# Mutating a nanobody against a bacterial ACT domain-containing protein

The target is a bacterial ACT domain-containing protein.

Target sequence: MLCYIDINRIGGFFMRVEQISVLLRNEPGVLSKILGTISNGDINILGLTINETAAFGELRLIVNDTQKTRELLEKIDISHNIVKVIVVKLPDRPGELLKIASLLSDYDINIDYIYTLSSGRKFAFVVIKSWDMPATQEILLEKEIEIVSIEEILSN

Starting nanobody, numbered sequentially rather than by an antibody scheme: QVQLQESGGGLVQAGGSLRLSCAASGTLSRFNSMGWYRQAPGKEREFVATITSSDLTAYADSVKGRFTISRDNAKNTVYLQMNSLKPEDTAVYYCAVALKFAVDNARLYDYWGQGTQVTVSS

The two are predicted to dock like this:
């Protein structure tokens, strides 16, 4: 009988999903260079979003191979970090995102951002980053909202 | 109504180091961008460094590799470690925070500190 111990999971039962966050300059060709590098590495982007200011943008990525993506970004000297996010599985129908937003609002939890992963299924995978991730996780579990791992996302 | 108080400024010789601190009167975790700007006499205020709520950092080209921004949300404090200081780094340094993703766009910062003087002698 094999025991699996992950030091990053000892303090909690539930996995967070790794999001790669990239701070990039708003210059011609920077985004296409990053996306091209990822594409040439045979990495699937499961979801992305971008938020921009005057000279900078933040690109947020969930990919099928986080470590390889990090190595490729390092080779082209692109600053990045890993952000742990919650991904929930919701029925793909009207009002489901409103239920999540309303639930967190009822507990006075501010949502930093929400975005969807690639769709085409009966269900939607929704990324949540809030100002209080431990509380968010507890509330979602208490309300029996399904939190999924990267492995579950990839197997669908 | 967040108040920001800078500290750690002063007089230092070229090649020296200083660490600036910015204590916030409220919770820093609600801000998306927390940063430092500086203004030398007769010059426009310029971007120095920022840290985002995702812990991504950005630096002005003139300070990259010498300055390091960090934060401690438990202490509601933002730090700027300044190494290898040059006379050209002489300025009043301002701490600022923004609810929005602001980084180097000064117009998007909601709250500003009073500033702390850094003087680098040759």
């Amino acid at each position: 009988m094999l025991c699996y111990i992950d030091i990053n999971r000892i303090g909690g039962f539930f996995m967070r999903v790794e999001q790669i966050s990239v701070l990039l300059r708003n210059e011609p060709g920077v985004l296409s260079k990053i996306l091209g590098t990822i594409s040439n590495g045979d990495i699937n982007i499961l979801g992305l979003t971008i938020n921009e200011t005057a000279a900078f943008g933040e690109l947020r990525l969930i990919v099928n191979d986080t470590q390889k993506t990090r190595e490729l970004l390092e080779k082209i000297d692109i600053s990045h970090n890993i952000v742990k996010v919650i991904v929930v599985k919701l029925p793909d129908r009207p009002g489901e995102l409103l239920k999540i937003a309303s639930l967190l609002s009822d507990y006075d939890i501010n949502i930093d951002y929400i975005y969807t992963l690639s769709s085409g299924r009966k269900f939607a995978f929704v990324v949540i980053k809030s100002w209080d991730m431990p509380a968010t996780q507890e509330i979602l579990l208490e309300k029996e909202i399904e939190i999924v791992s990267i492995e579950e996302i990839l197997s669908n | 109504q967040v108040q920001l108080q800078e500290s750690g400024g002063g007089l230092v010789q070229a090649g020296g180091s200083l660490r600036l601190s910015c204590a916030a009167s409220g919770t820093l975790s609600r801000f998306n961008s927390m940063g430092w700007y500086r203004q030398a006499p007769g010059k426009e205020r310029e971007f120095v460094a920022t840290i985002t709520s995702s812990d991504l950092t950005a630096y002005a080209d003139s300070v990259k590799g010498r300055f390091t921004i960090s934060r401690d949300n438990a202490k509601n404090t933002v730090y700027l470690q300044m190494n290898s200081l040059k006379p050209e780094d002489t300025a009043v340094y301002y701490c600022a925070v923004a609810l929005k993703f602001a980084v180097d766009n000064a117009r998007l910062y909601d709250y500003w500190g009073q500033g702390t003087q850094v003087t680098v002698s040759s």

Every structure and binding outcome here is a computed prediction, not a measurement.

## Round 1

Should I expect Leu56Met with Phe101Tyr to boost the nanobody's binding?

No, a decline is predicted, so the starting design remains the template, the best design so far. Its CDR2 Leu56 rests against target Ser21, Val22, Leu23, Glu58, His80 and Asn81, while CDR3 Phe101 touches target Leu23, Asn51 to Thr53, Gly57 and Glu58. The variant has no reliable placement, and either mutation could be responsible.

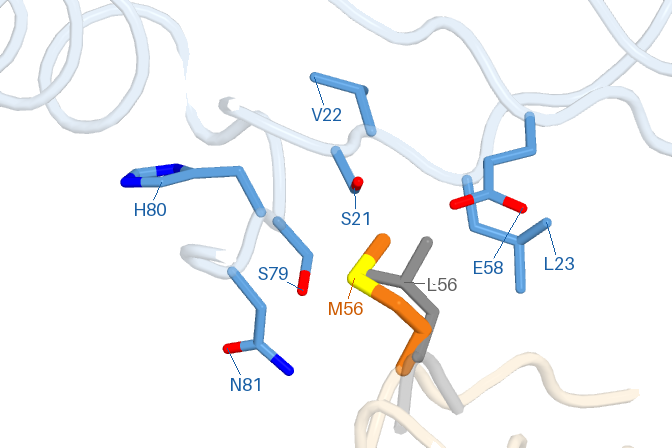
Leu56Met near target Ser21, Leu23 and His80, with the old side chain gray, the new one orange and target residues blue. Here and below, any dashes link polar atoms that lie close in one sampled model; the text goes by what most predictions agree on, which may be fewer bonds.

## Round 2

If Arg30Ile and Ser54Leu went in, would the complex be more or less stable?

Less stable, by prediction. In the template, CDR1 Arg30 lies against target Trp131 and CDR2 Ser54 hydrogen-bonds to target Glu58. Leucine's side chain cannot make that bond, though the two mutations share the blame for an uncertain pose.

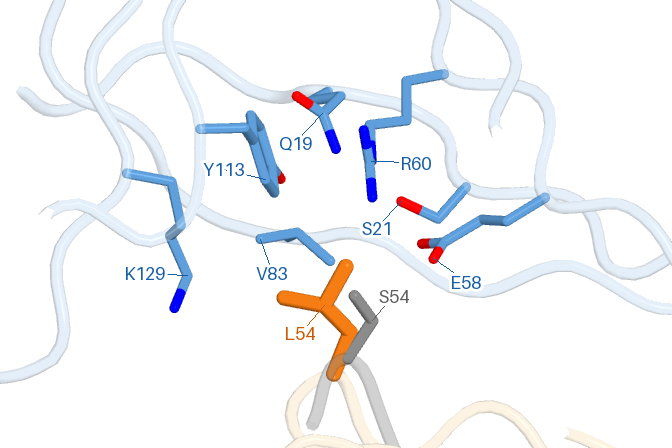
Ser54Leu, laid onto the earlier design's pose, near target Ser21, Glu58 and Val83.

## Round 3

How would you characterise the outcome of Ser54Arg?

Predicted binding is impaired, and no dependable pose emerges. Arginine could in principle pair with target Glu58, but it is probably too long to replace serine's short hydrogen bond.

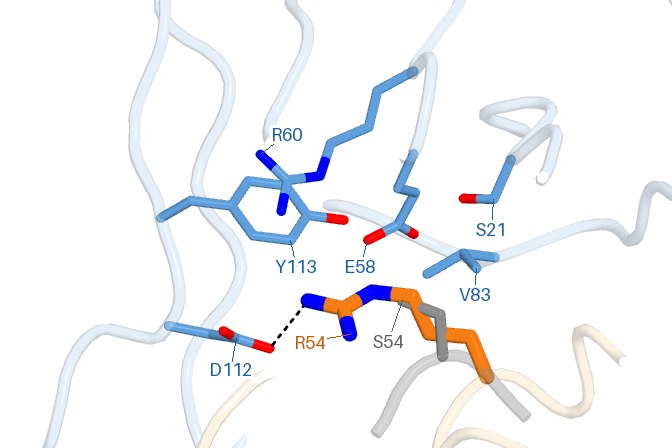
Ser54Arg near target Glu58, Arg60 and Asp112.

## Round 4

So if I introduce Asp55Glu and Asn105Tyr, does binding go down?

Yes, it is predicted to drop. CDR2 Asp55 only grazes target Asn81, as CDR3 Asn105 does target Ala54. Both side chains grow, and such faint contacts do not explain why the pose becomes unreliable.

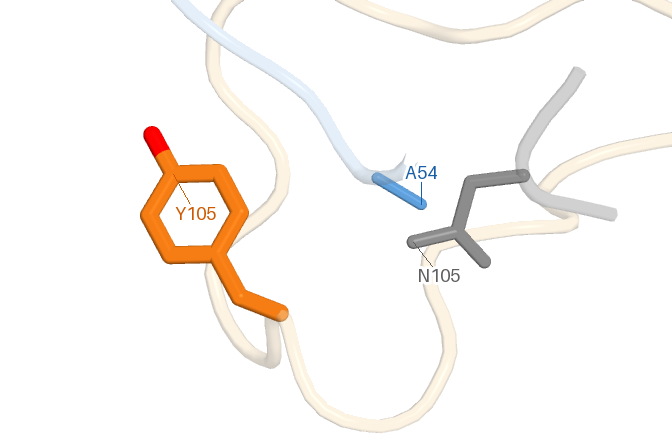
Asn105Tyr, laid onto the earlier design's pose, near target Ala54.

## Round 5

Should I expect Asp55Ile to boost binding?

No, essentially no change is predicted, and the template stays. Isoleucine brushes target Asn81 just as aspartate does, suggesting that the negative charge contributes little here.

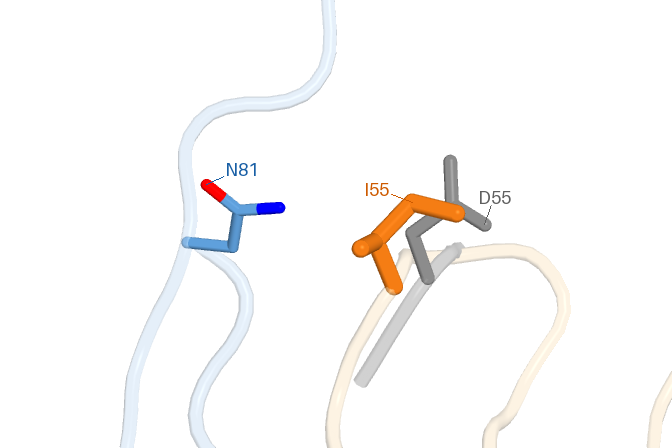
Asp55Ile beside target Asn81.

## Round 6

Would Asp55Glu with Leu56Phe make the complex more or less stable?

The prediction is less stable, with no convincing placement. An aromatic ring may fit poorly where leucine meets target Ser21 to Leu23, but the glutamate near target Asn81 could also matter.

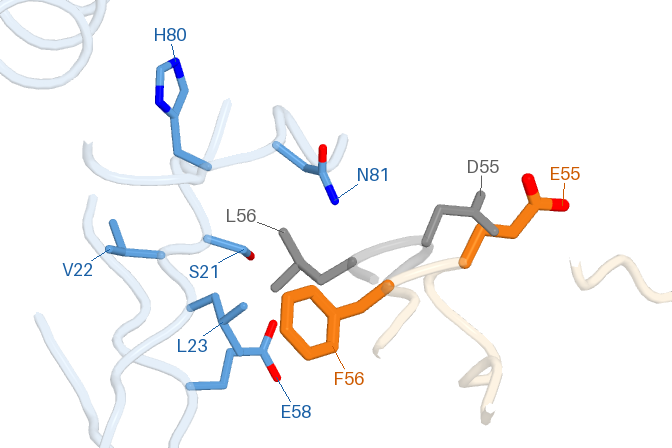
Leu56Phe and Asp55Glu near target Leu23, His80 and Asn81.

## Round 7

What is the binding outcome of Arg30Ile with Ser54Ile?

Binding is predicted to be impaired. As in round 2, the pose is uncertain once the arginine on target Trp131 and the hydroxyl on target Glu58 are both replaced. Their separate costs remain unknown.

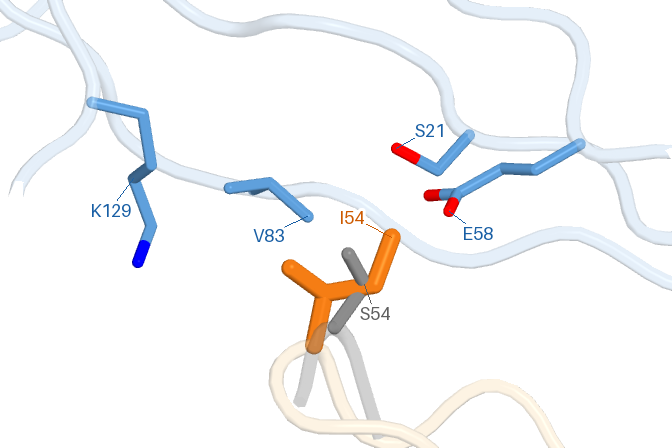
Ser54Ile, laid onto the earlier design's pose, near target Ser21, Glu58 and Val83.

## Round 8

If I introduce Phe101Tyr alone, does binding go down?

Yes, predicted binding drops. One added hydroxyl is enough to leave the nanobody without a trustworthy pose. The site around target Leu23, Thr53 and Gly57 may lack room for it, or a partner to offset its burial.

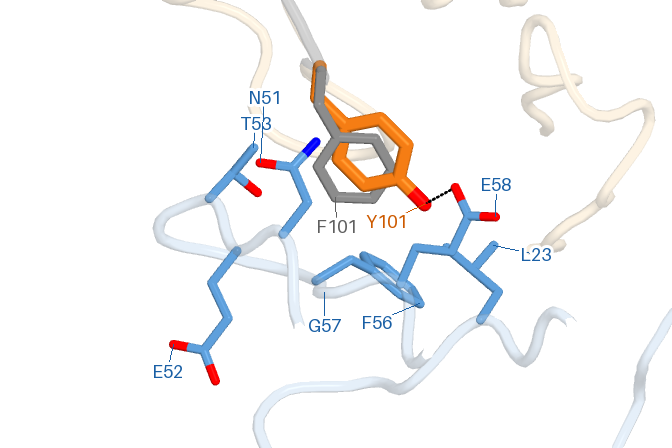
Phe101Tyr near target Leu23, Thr53 and Gly57.

## Round 9

Should I expect a boost in binding from Asp55Gly?

Yes, a boost is predicted, and this becomes the template. Position 55 still only skims target Asn81, but binder Thr57 gains a backbone hydrogen bond to target Ser79, and binder Phe101 trades target Asn51 for target Phe56. Binder Ala58 leaves that same ring, and binder Asp61 loses its salt bridge to target Arg25. Glycine's backbone freedom plausibly lets CDR2 settle differently.

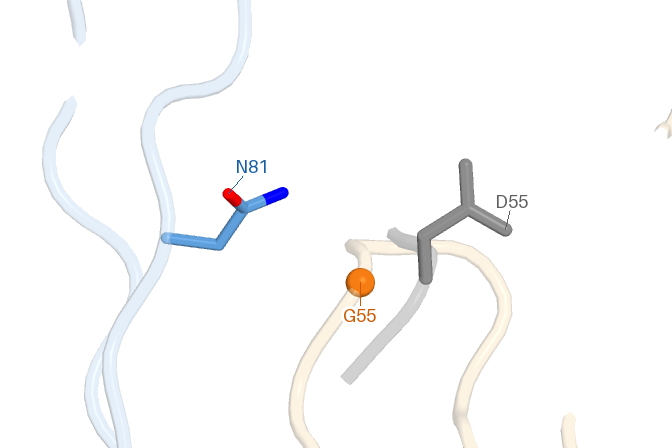
Asp55Gly beside target Asn81.

## Round 10

If Ser54Ile went into this template, would the complex be more or less stable?

Far less stable, according to the model, with no reliable pose. Ser54 here hydrogen-bonds to target Glu58 and makes a backbone hydrogen bond with target Asn81. Isoleucine removes the hydroxyl, and its branched bulk may disturb the backbone bond too.

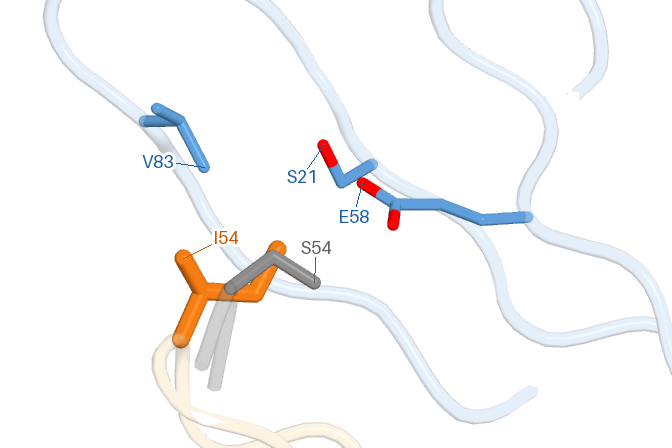
Ser54Ile near target Ser21, Glu58 and Val83.

## Round 11

How would you characterise Ser29Val with Ser54Arg?

Predicted binding is severely impaired, and the placement is uncertain. CDR1 Ser29 has only a glancing contact with target Trp131. Losing Ser54's bonds to target Glu58 and Asn81 is the likelier cause, since arginine alone fared badly in round 3, though valine may contribute.

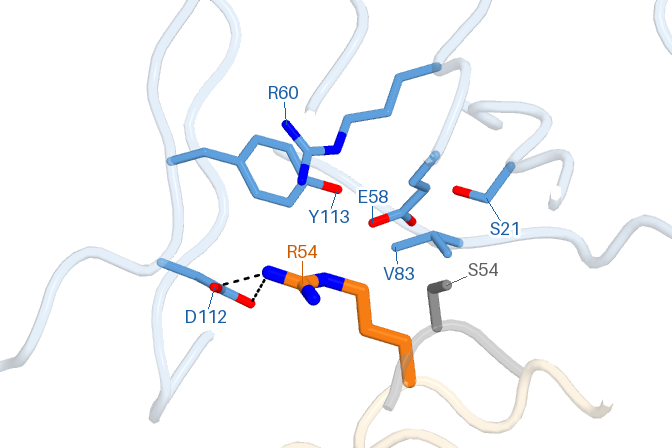
Ser54Arg near target Glu58, Arg60 and Asp112.

## Round 12

So if I introduce Asp104Ser, does binding go down?

No, it is predicted to hold roughly steady, and the template is kept. CDR3 Asp104 leans on target Phe56, which the shorter serine scarcely reaches. That contact seems to be worth little.

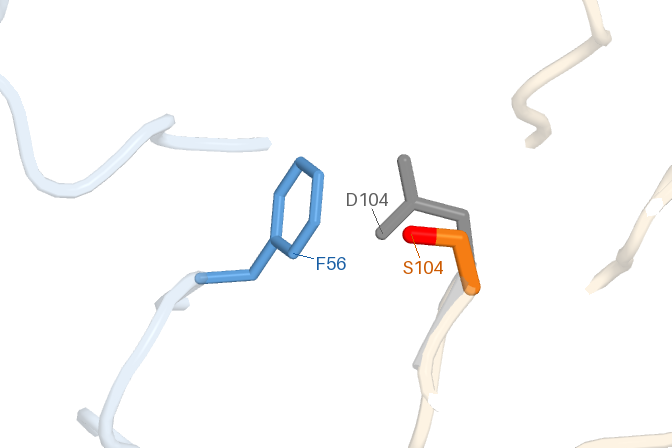
Asp104Ser beside target Phe56.

## Round 13

Should I expect Phe101Leu to boost binding?

Yes, the model predicts a boost, and the mutation joins the template. Leucine keeps target Phe56 and Gly57 but gives up Leu23, Thr53 and Glu58. Meanwhile binder Val103 reaches target Leu23, and binder Asn105 and Leu108 close on target Phe56 as Asp104 leaves it. A smaller nonpolar side chain apparently lets the rest of CDR3 fit better.

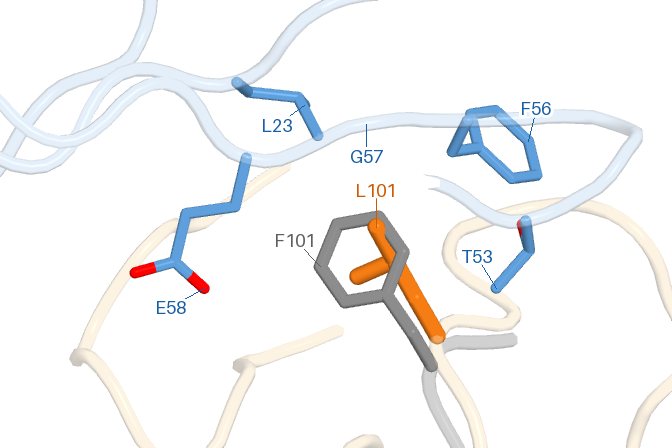
Phe101Leu near target Leu23, Phe56 and Gly57.

## Round 14

With Asp104Phe, would the complex be more or less stable?

Much less stable, as modelled, with no credible pose. In the current template Asp104 forms a salt bridge with target Arg25, which phenylalanine cannot do. Serine was tolerated in round 12, when that bridge was absent, so lost charge, added bulk or both may be responsible.

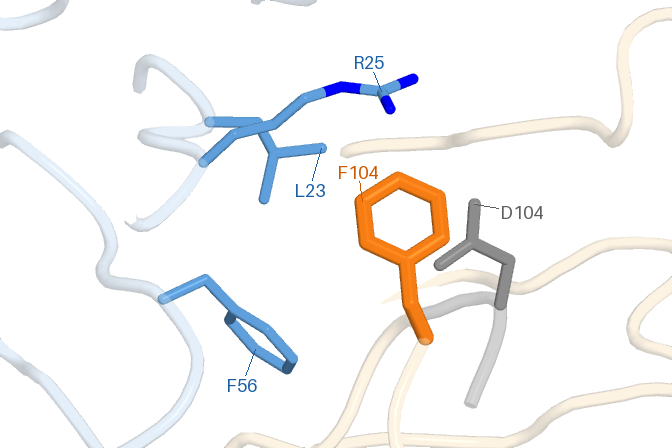
Asp104Phe near target Leu23, Arg25 and Phe56.

## Round 15

What is the binding outcome of Leu56Phe with Asn105Asp?

Predicted binding is greatly impaired. The new ring keeps leucine's contacts and adds target Asn81, binder Gly55 gains a backbone hydrogen bond to Asn81, and binder Leu101 reaches target Leu23. However, binder Thr57 loses its bond to target Ser79, and Asp105 only brushes target Ala55 and Phe56. A displaced CDR2 or a charge beside the target's aromatic ring could outweigh the gains.

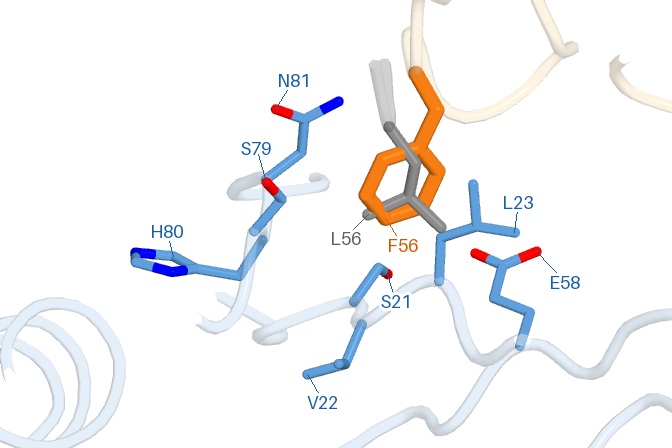
Leu56Phe near target Leu23, Ser79 and Asn81.

## Round 16

If I introduce Leu28Ser and Leu56Ile, does binding go down?

No, it is predicted to go up, and both enter the template. CDR1 Leu28 has no lasting target contact, whereas serine lightly touches target Trp131. Ile56 keeps target Ser21 to Leu23 and His80, exchanging Glu58 for Ser79. Binder Arg30 also no longer sits near the like-charged target Lys129, although that happens in round 15 too. Isoleucine's shape may suit these strands, but neither mutation is tested alone.

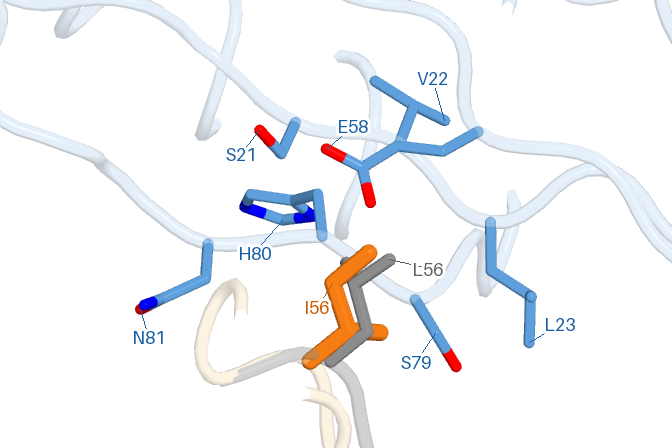
Leu56Ile near target Leu23, Ser79 and His80.

## Round 17

Should I expect Arg107Gly to boost binding?

No, a decline is predicted, and the template keeps arginine. Neither residue at this CDR3 position touches the target consistently, so contacts offer no explanation. Glycine might loosen the loop.

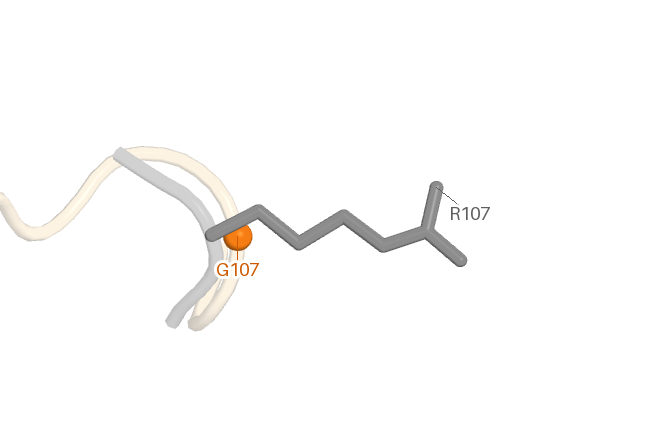
Arg107Gly, with no target residue close enough to be drawn.

## What does this target want from a binder?

The best design comes from round 16 and carries Leu28Ser, Asp55Gly, Leu56Ile and Phe101Leu. Its interface is confidently modelled, and its predicted binding is far better than the starting design's.

Final sequence: QVQLQESGGGLVQAGGSLRLSCAASGTSSRFNSMGWYRQAPGKEREFVATITSSGITAYADSVKGRFTISRDNAKNTVYLQMNSLKPEDTAVYYCAVALKLAVDNARLYDYWGQGTQVTVSS

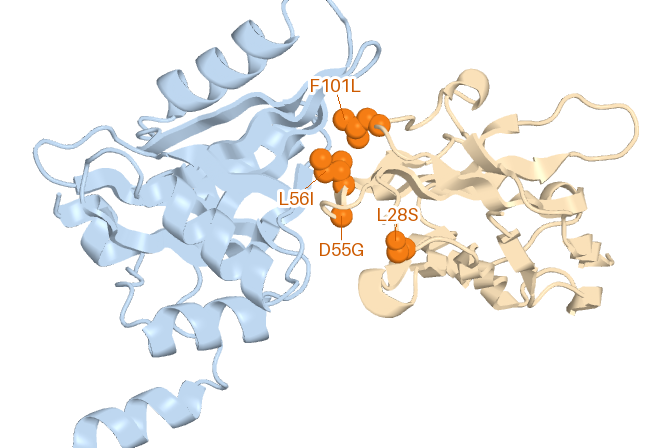
The final complex, with the target pale blue, the binder pale orange and side chains that differ from the start as orange spheres.

In CDR2, the predictions favor a small hydrogen-bonding serine at 54, engaging target Glu58 and Asn81, and a flexible glycine at 55. Position 56 does best with a branched aliphatic side chain against target Ser21 to Leu23 and His80.

In CDR3, they favor leucine over an aromatic ring at 101, with Val103, Asn105 and Leu108 joining it around target Phe56, and an acidic Asp104 facing target Arg25. In CDR1, Arg30 rests on target Trp131, though its value is never isolated.

The predictions argue against large side chains at binder position 54, tyrosine at 101, phenylalanine at 104 and glycine at 107. Methionine or phenylalanine at 56 also looks unpromising, with the caveat that each appears only alongside another mutation.